An antibody Fv against a RelE/ParE family toxin

The target is a RelE/ParE family toxin from a type II toxin-antitoxin system in Chitinophagaceae. The site is a mostly helical surface, edged by loops and a short stretch of strand, that mixes hydrophobic and charged side chains.

Target sequence: MSYKIEFHPEALKEIQESYSWYEDRSAGLGKRFIEAIDYRLSLILNDPERYPKKKASYREISIHIFPYIIIYEILKKEKIILVYYVFHMKKNPKRKFRRSSK

Starting Fv: VH: QVQLKQSGAELVRPGASVKLSCKASGYQEHPLIMNWLKKRPGQGLEWIARIFLILGAIYYNENFKDKATLTAEKSSSNVYMQLSSLTSEDSAVYFCAREEPDEKVYYGSTLQVWGTGTTVTVSS VL: DIVMTQSQKFMSTSGGDRVSITCKTSQNAGQNIAWFQQKPGQSPKLLIYSFGTRATGVSDRFTGSGSGTEFIFTISYAQSEDLADYFCHQDFGDPLTFGAGTKLELK

Computed backbone of the complex, before any changes:
Amino acid sequence: MSYKIEFHPEALKEIQESYSWYEDRSAGLGKRFIEAIDYRLSLILNDPERYPKKKASYREISIHIFPYIIIYEILKKEKIILVYYVFHMKKNPKRKFRRSSK
Amino acid sequence: QVQLKQSGAELVRPGASVKLSCKASGYQEHPLIMNWLKKRPGQGLEWIARIFLILGAIYYNENFKDKATLTAEKSSSNVYMQLSSLTSEDSAVYFCAREEPDEKVYYGSTLQVWGTGTTVTVSS
Amino acid sequence: DIVMTQSQKFMSTSGGDRVSITCKTSQNAGQNIAWFQQKPGQSPKLLIYSFGTRATGVSDRFTGSGSGTEFIFTISYAQSEDLADYFCHQDFGDPLTFGAGTKLELK
């Protein structure tokens, strides 16, 4: 059983904006941020159901050394892990459920 | 267990392009972060670029931005690097190397797994 | 760019002696310093990462130390299989950079 990760377009935009922000603060910090995200995504790919659902069908995983969470859904029939947000913990939580898989 | 297989040696003319390949084999449960590096005799290694296959993000050394183009086939774990407008300065051994993240090392991973290298010779 | 400087291009050993190689960084790279060994015709081999941590399967004859912008790689007693190029590397930030290397040769 092999899953693929797909991203909501706004999630990719959030990642790139955060990367740029961190690089502006300290060279190499954006690189660390992307590596931390990529590592967490690999954990999800290796064991998609490891992390419990938090609200409805959504799941969350914390990025260990950055104040962000990855919010995703497992579409089992399609074998897709759909990432909706890479969300800063201090931002308004109501925004994290506005997006849909379609 | 994890191995990186690189394409064979290339003899090319100035001004041409060449496309080098690197294939990961073994198991795929680790993040696939592939780097390309250049080694010329008597010089240190030069980092060319990195690709994050899950994200699809590619980051280039500014010195190679107009020289190298990375692409990938996610289904086969093949990463490619095209070198364009070749000159004698591009004659080198090119390595692919995979980062092996340690879940307890927060300051990044290191280049643990290396390909065998591809020699590119640009002849006049 | 973080410049990695190895001032010694060559070092000689008679066998059994202690060999130390210094790497200086042009700015602070944290603890993200690695040391590689490369023998002729082979790919680089990681020996030390996080400035002082040995990679799996690496002999305890190889050690790394240092802080700030100065790092030292040491072979406690050199053997014939240690004849190689050794170079430092930083993975703190892009672009990734490497020292030019130090070749360990027989005296």

Numbering runs sequentially along each chain and follows no antibody scheme. Antibody residues are marked HC or LC, for heavy or light chain, and unmarked residues belong to the toxin. All structures and outcomes here come from computation, and no affinity has been measured.

In the starting model, CDR-H2 lays HC Phe52, HC Ile54 and HC Leu55 across a patch that includes Phe7, Ile34, Ile37 and Leu41. CDR-H1 lies by Asp38 and Ser42, CDR-H3 reaches Tyr39 and Ile65, and CDR-L3 meets Lys31 and Arg32. Each trial is compared with the parent sequence, meaning the best design up to that point.

The first trial, HC Ala57→Met, is predicted to improve binding. The alanine in CDR-H2 has no consistent contact with the toxin, whereas methionine reaches Ile15 and Gln16. A longer, flexible, nonpolar side chain probably covers helix surface that a methyl group leaves open. The gain comes despite the loss of a salt bridge between LC Asp91 and Lys31, and HC Met57 enters the parent sequence.

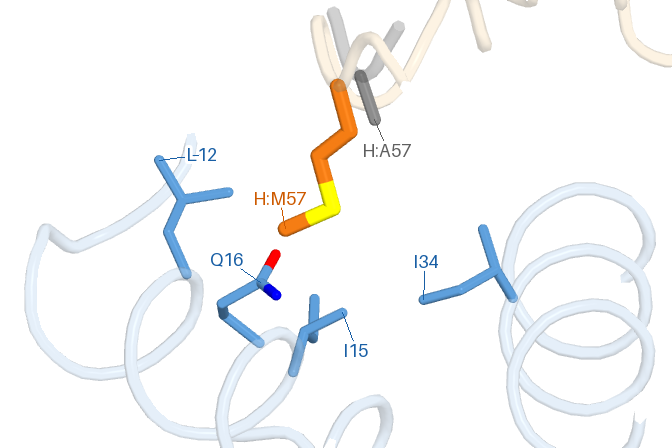
HC Ala57→Met beside Leu12, Ile15, Gln16 and Ile34, with the old side chain in gray, the new one in orange and the toxin's residues in blue. Each close-up shows one of several predicted models, with close polar atoms joined by dashes; the discussion ignores those that don't recur across predictions.

With HC Glu29→Arg + HC Arg50→Gly + LC Gly93→Arg, predicted affinity falls sharply. In the parent, HC Glu29 makes a backbone hydrogen bond with Asn46, HC Arg50 rests against Lys31 despite their like charges, and LC Gly93 skims Ala27 and Gly28. The variant cannot be placed reliably on the toxin, so there are no new contacts to read, and no single substitution can be blamed.

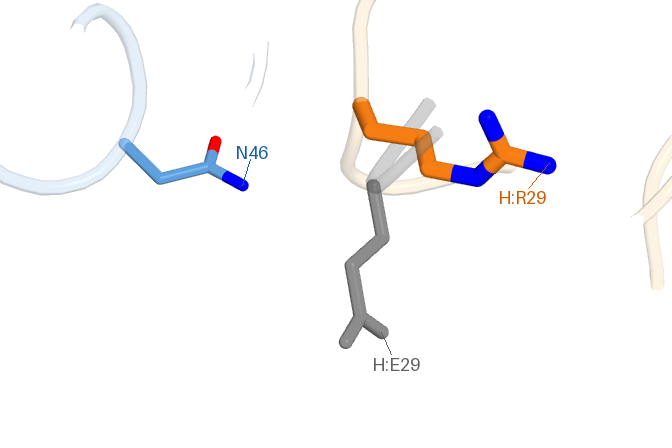
HC Glu29→Arg near Asn46, with the variant overlaid on the parent's pose.

HC Phe52→Leu + HC Tyr59→Leu + HC Tyr106→Phe leaves predicted affinity about where it was. HC Leu52 keeps Ile34 and Asp38 but gives up Glu35, while HC Leu59 holds Tyr19 and adds Ile34. In CDR-H3, HC Phe106 extends from Ile65 to Arg32 and Phe66. All three replacements are hydrophobic, and they seem to redistribute the packing without improving it overall. The parent stays.

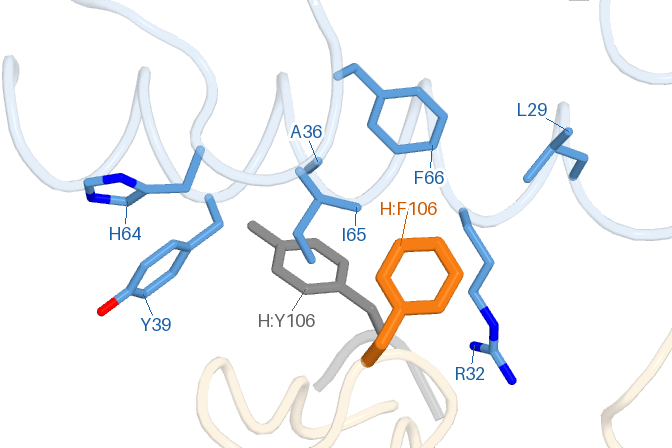
HC Tyr106→Phe among toxin residues including Arg32, Tyr39, Ile65 and Phe66.

The combination HC Pro31→Asp + HC Ile54→Glu + HC Tyr106→Asp is a far poorer predicted binder. Beforehand, HC Pro31 sits against Asp38, Tyr39 and Ser42, HC Ile54 against Ile5, Leu41 and Leu45, and HC Tyr106 against Ile65. Afterward no dependable pose emerges. Burying carboxylates against hydrocarbon is costly, and HC Asp31 would also face the negative Asp38. Either could explain the result, but the trial does not separate them.

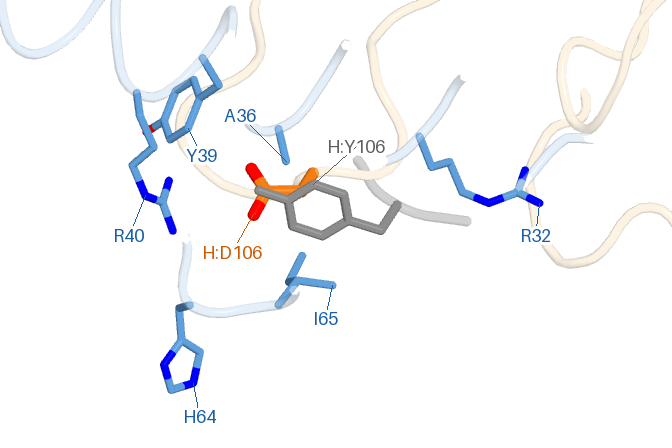
HC Tyr106→Asp with nearby Arg32, Tyr39, Arg40, His64 and Ile65.

HC Leu55→Phe is predicted to bind worse. Leucine contacts Phe7, but the phenylalanine lies against Ile15 and Ile34 instead, and the whole pose shifts. New contacts appear, such as HC Phe52 with Tyr19, while HC Pro31 leaves Ser42 and HC Phe52 leaves Glu35. The likely reading is that a rigid ring does not fit where the leucine sits, even though both are hydrophobic.

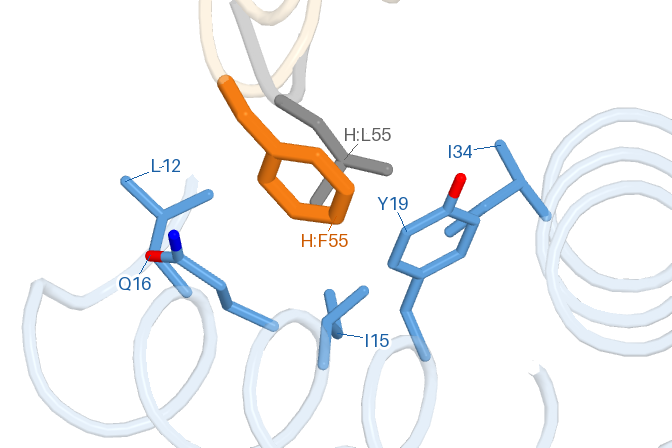
HC Leu55→Phe near Leu12, Ile15, Tyr19 and Ile34, with the parent overlaid on the variant's pose.

For HC Glu29→Phe, predicted binding is essentially unchanged. This CDR-H1 position trades its backbone hydrogen bond with Asn46 for packing against the same residue. Since such different side chains fare alike, it appears to be a permissive spot at the rim.

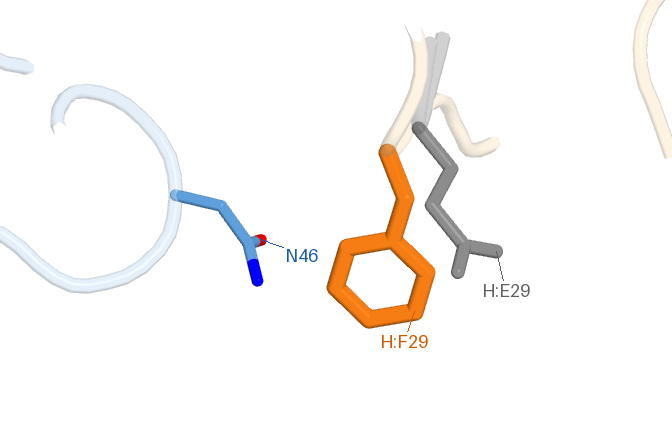
HC Glu29→Phe next to Asn46.

Predicted affinity decreases with HC Tyr59→Trp. Both rings contact Tyr19, so the larger one finds no new partner. Elsewhere HC Phe52 loses Asp38 and HC Glu29 loses its hydrogen bond, although the salt bridge from LC Asp91 to Lys31 returns. The indole may be bulky enough to disturb the seating of CDR-H2, which would fit the tolerance of leucine here in the earlier combination.

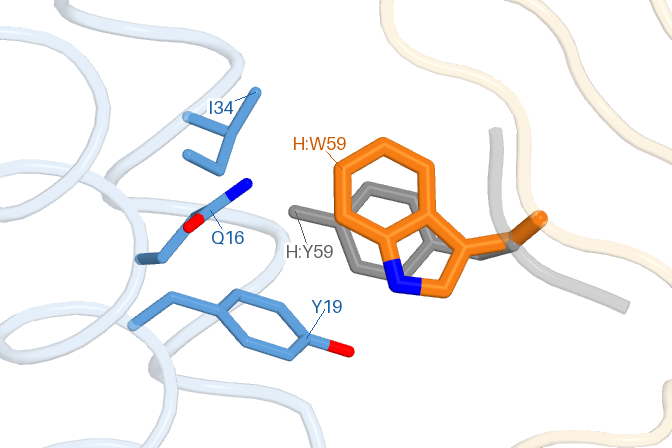
HC Tyr59→Trp beside Gln16, Tyr19 and Ile34.

HC Glu99→Asp makes little difference to predicted affinity. The glutamate in CDR-H3 forms a salt bridge with Lys31 but also sits close to the like charge of Glu35. The shorter aspartate engages neither, and HC Tyr106 comes off Ile65. An attraction and a repulsion disappear together, and perhaps roughly cancel.

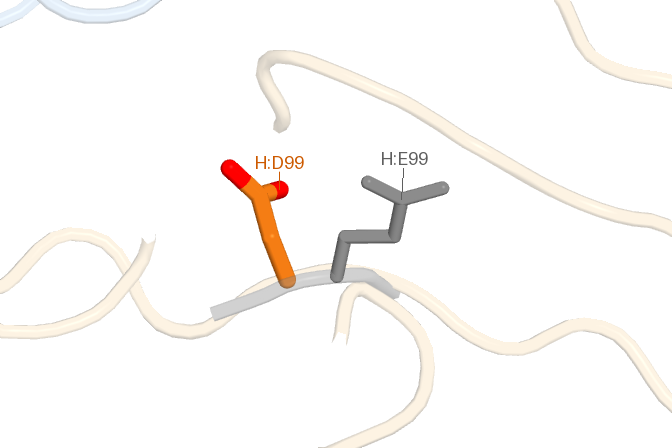
HC Glu99→Asp, with the parent overlaid on the variant's pose and no toxin residue near enough to draw.

HC Ile33→Tyr + HC Arg50→Asp + HC Phe52→His is predicted to impair binding severely. In the parent, HC Ile33 grazes Glu35 and Asp38, HC Arg50 lies along Lys31, and HC Phe52 covers Ile34, Glu35 and Asp38. The variant has no trustworthy placement. Aspartate might look like a natural partner for Lys31, but any such benefit fails to rescue a set that also adds bulk and puts a polar ring over Ile34. The individual effects are unresolved.

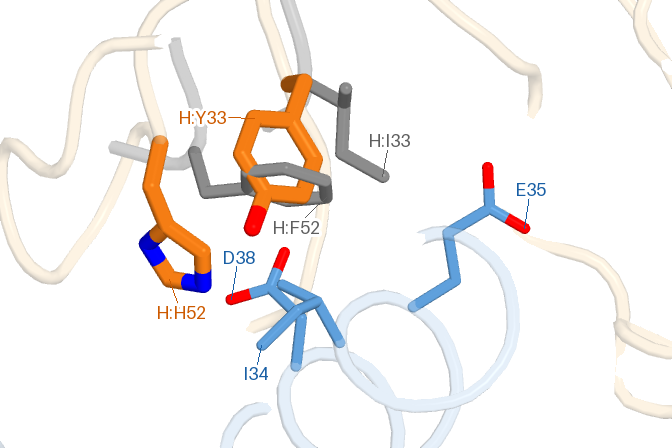
HC Phe52→His and HC Ile33→Tyr by Ile34, Glu35 and Asp38, with the variant overlaid on the parent's pose.

HC Tyr106→Leu is predicted to bind about as well as the parent. Leucine takes over the tyrosine's contact with Ile65. An aliphatic side chain seems sufficient against this loop residue, with no evident need for the ring or its hydroxyl.

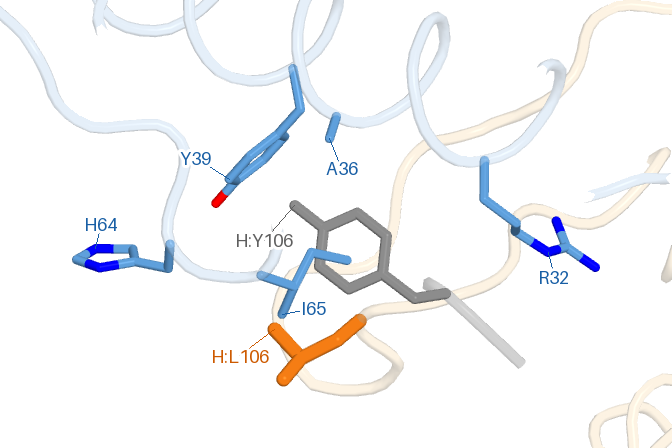
HC Tyr106→Leu near Arg32, Ala36, Tyr39, His64 and Ile65.

With HC Ser109→Leu, predicted affinity holds level. The serine in CDR-H3 only brushes Glu35, and leucine finds no lasting partner, so the added hydrophobic surface apparently goes unused. HC Tyr107 picks up Ile65 and HC Glu29 loses its hydrogen bond, with no net effect.

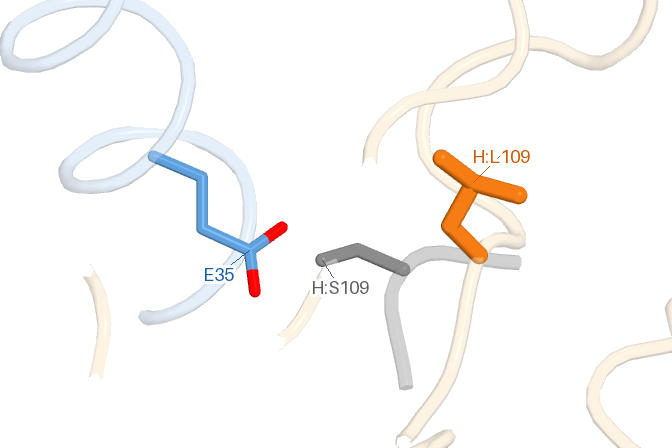
HC Ser109→Leu near Glu35.

LC Asp94→Ile brings a large fall in predicted affinity. The aspartate in CDR-L3 is in marginal contact with Tyr19 and Lys31, and isoleucine retains only the slight touch on Tyr19. Across the interface, HC Phe52 loses Glu35 and Asp38 and HC Glu29 loses its hydrogen bond, while HC Leu55 and HC Met57 gain Ile34. The local contacts do not explain so large an effect. The aspartate may offset the positive charge around Lys31 or help shape its own loop.

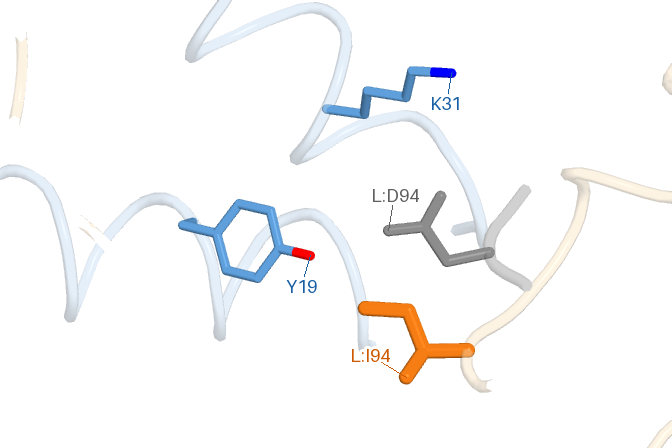
LC Asp94→Ile beside Tyr19 and Lys31.

With LC Gly93→Val, predicted affinity rises substantially. Glycine hardly reaches Ala27 and Gly28, whereas valine settles against both. These small loop residues leave room for a compact nonpolar group, and the branched side chain may also stiffen CDR-L3. LC Asp91 loses its backbone hydrogen bond with Arg32, but LC Phe92 now leans on that residue, HC Pro101 on Tyr39 and HC Tyr107 on Ile65. The parent sequence now carries LC Val93 as well as HC Met57.

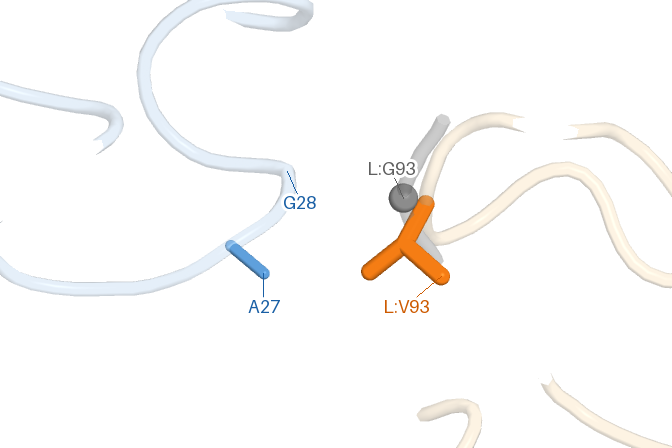
LC Gly93→Val next to Ala27 and Gly28.

HC Tyr107→Glu has no appreciable effect on predicted binding. The tyrosine lies against Ala36, Tyr39 and Ile65, while glutamate keeps none of these contacts, and the hydrogen bond from HC Glu103 to Tyr39 goes too. The contacts would suggest a penalty and do not account for its absence. This part of CDR-H3 may contribute less than its footprint implies.

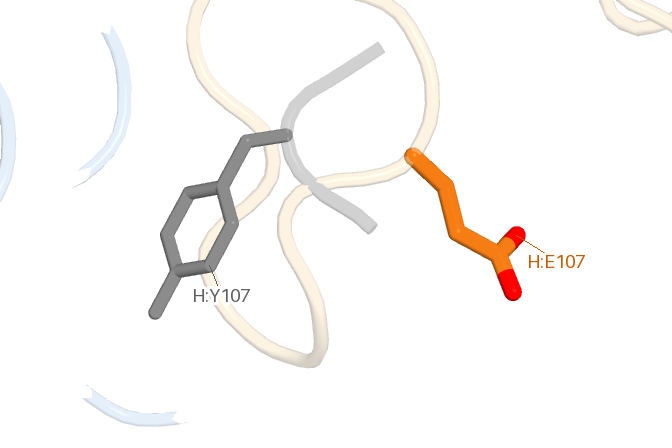
HC Tyr107→Glu, with the parent overlaid on the variant's pose and no toxin residue within drawing range.

HC Met57→Leu is neither a better nor a poorer predicted binder. Leucine keeps Gln16 but lets go of Ile15. Taken with the earlier gain over alanine, this suggests that a medium-sized nonpolar side chain matters more than methionine in particular. The parent keeps its methionine.

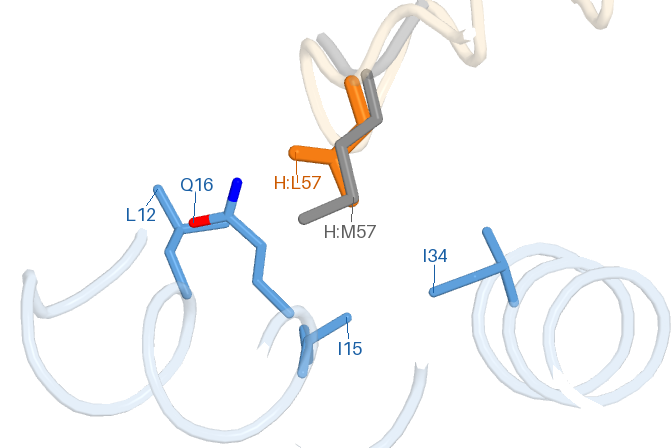
HC Met57→Leu beside Leu12, Ile15, Gln16 and Ile34.

Predicted affinity increases with HC Pro31→Ser + HC Tyr59→Phe + HC Pro101→Tyr. HC Pro31 has been resting on Ser42, and its replacement only skims Ser42 and Asp38. HC Phe59 keeps the contact with Tyr19. In CDR-H3, HC Pro101 meets only Tyr39, but HC Tyr101 spreads over Glu35, Ala36 and Tyr39, and HC Ser109 gains a backbone hydrogen bond with Glu35. Meanwhile HC Met57 moves from Ile15 to Ile34, and LC Val93 loses Gly28. The new ring's coverage of the helix is a plausible source of the gain, but no trial isolates it. All three substitutions join the parent sequence.

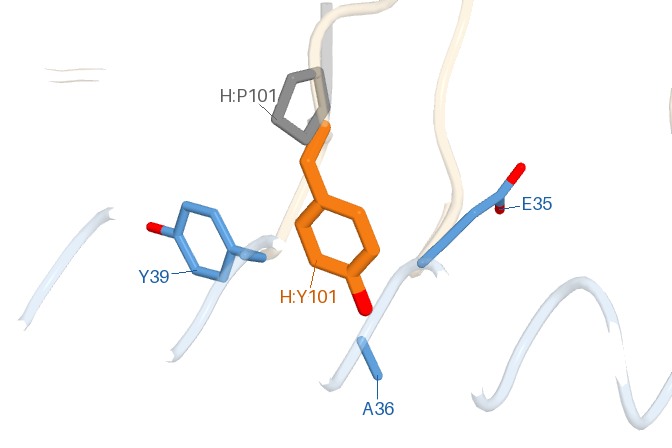
HC Pro101→Tyr with Glu35, Ala36 and Tyr39.

HC Phe52→Ile leaves predicted affinity much the same. Like leucine before it, isoleucine holds Ile34 and Asp38 and drops Glu35. HC Leu55 exchanges Leu41 for Ile15 and Ile34, HC His30 gains Leu45, and HC Arg50 leaves Lys31. The position seems to accept aliphatic and aromatic hydrophobes alike, and the parent keeps phenylalanine.

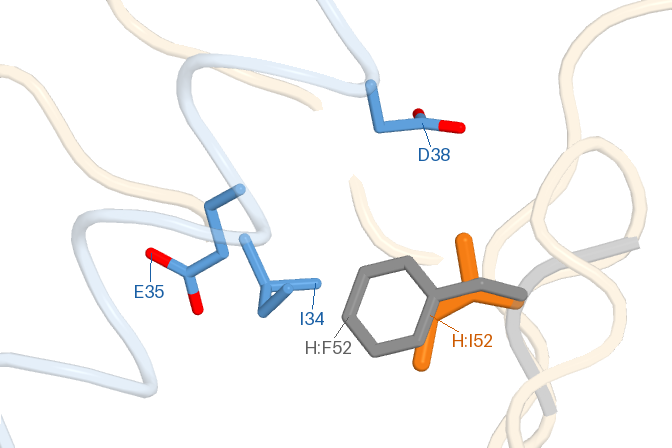
HC Phe52→Ile beside Ile34, Glu35 and Asp38.

The best design overall carries HC Pro31→Ser + HC Ala57→Met + HC Tyr59→Phe + HC Pro101→Tyr + LC Gly93→Val. It is predicted to bind far better than the starting Fv, and its interface is modelled with confidence.

Final Fv: VH: QVQLKQSGAELVRPGASVKLSCKASGYQEHSLIMNWLKKRPGQGLEWIARIFLILGMIFYNENFKDKATLTAEKSSSNVYMQLSSLTSEDSAVYFCAREEYDEKVYYGSTLQVWGTGTTVTVSS VL: DIVMTQSQKFMSTSGGDRVSITCKTSQNAGQNIAWFQQKPGQSPKLLIYSFGTRATGVSDRFTGSGSGTEFIFTISYAQSEDLADYFCHQDFVDPLTFGAGTKLELK

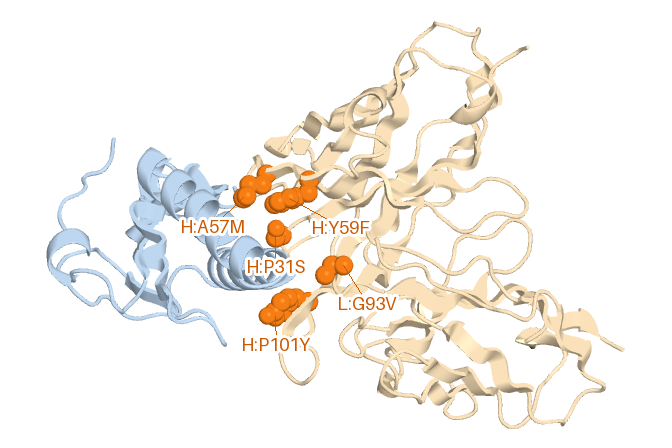
The whole final complex, with the toxin in pale blue, the Fv in pale orange and the side chains that differ from the start as orange spheres.

On this toxin, the predictions favor a hydrophobic CDR-H2 with side chains of the right size. HC Ile54 and HC Leu55 cover the patch formed by Ile5, Phe7, Ile37, Leu41 and Leu45. HC 52 takes phenylalanine or a branched aliphatic residue over Ile34 and Asp38, HC 57 does well with methionine or leucine, and HC 59 presents tyrosine or phenylalanine to Tyr19. In CDR-L3 they favor valine at LC 93 against Ala27, the largest gain from a single substitution, with aspartate kept at LC 94. Tyrosine at HC 101 across Glu35, Ala36 and Tyr39 belongs to the best design, though it is supported only in combination. HC 29, HC 99, HC 106, HC 107 and HC 109 each tolerate the single substitution tried there.

The predictions disfavor oversized rings, namely phenylalanine at HC 55 and tryptophan at HC 59, and they disfavor isoleucine at LC 94. All the combinations that alter several charges or replace HC Arg50 fare very poorly, although the responsible substitutions are unknown. Salt bridges to Lys31 come and go without tracking the outcome, so well-fitted nonpolar contact looks like the more promising route to higher predicted affinity.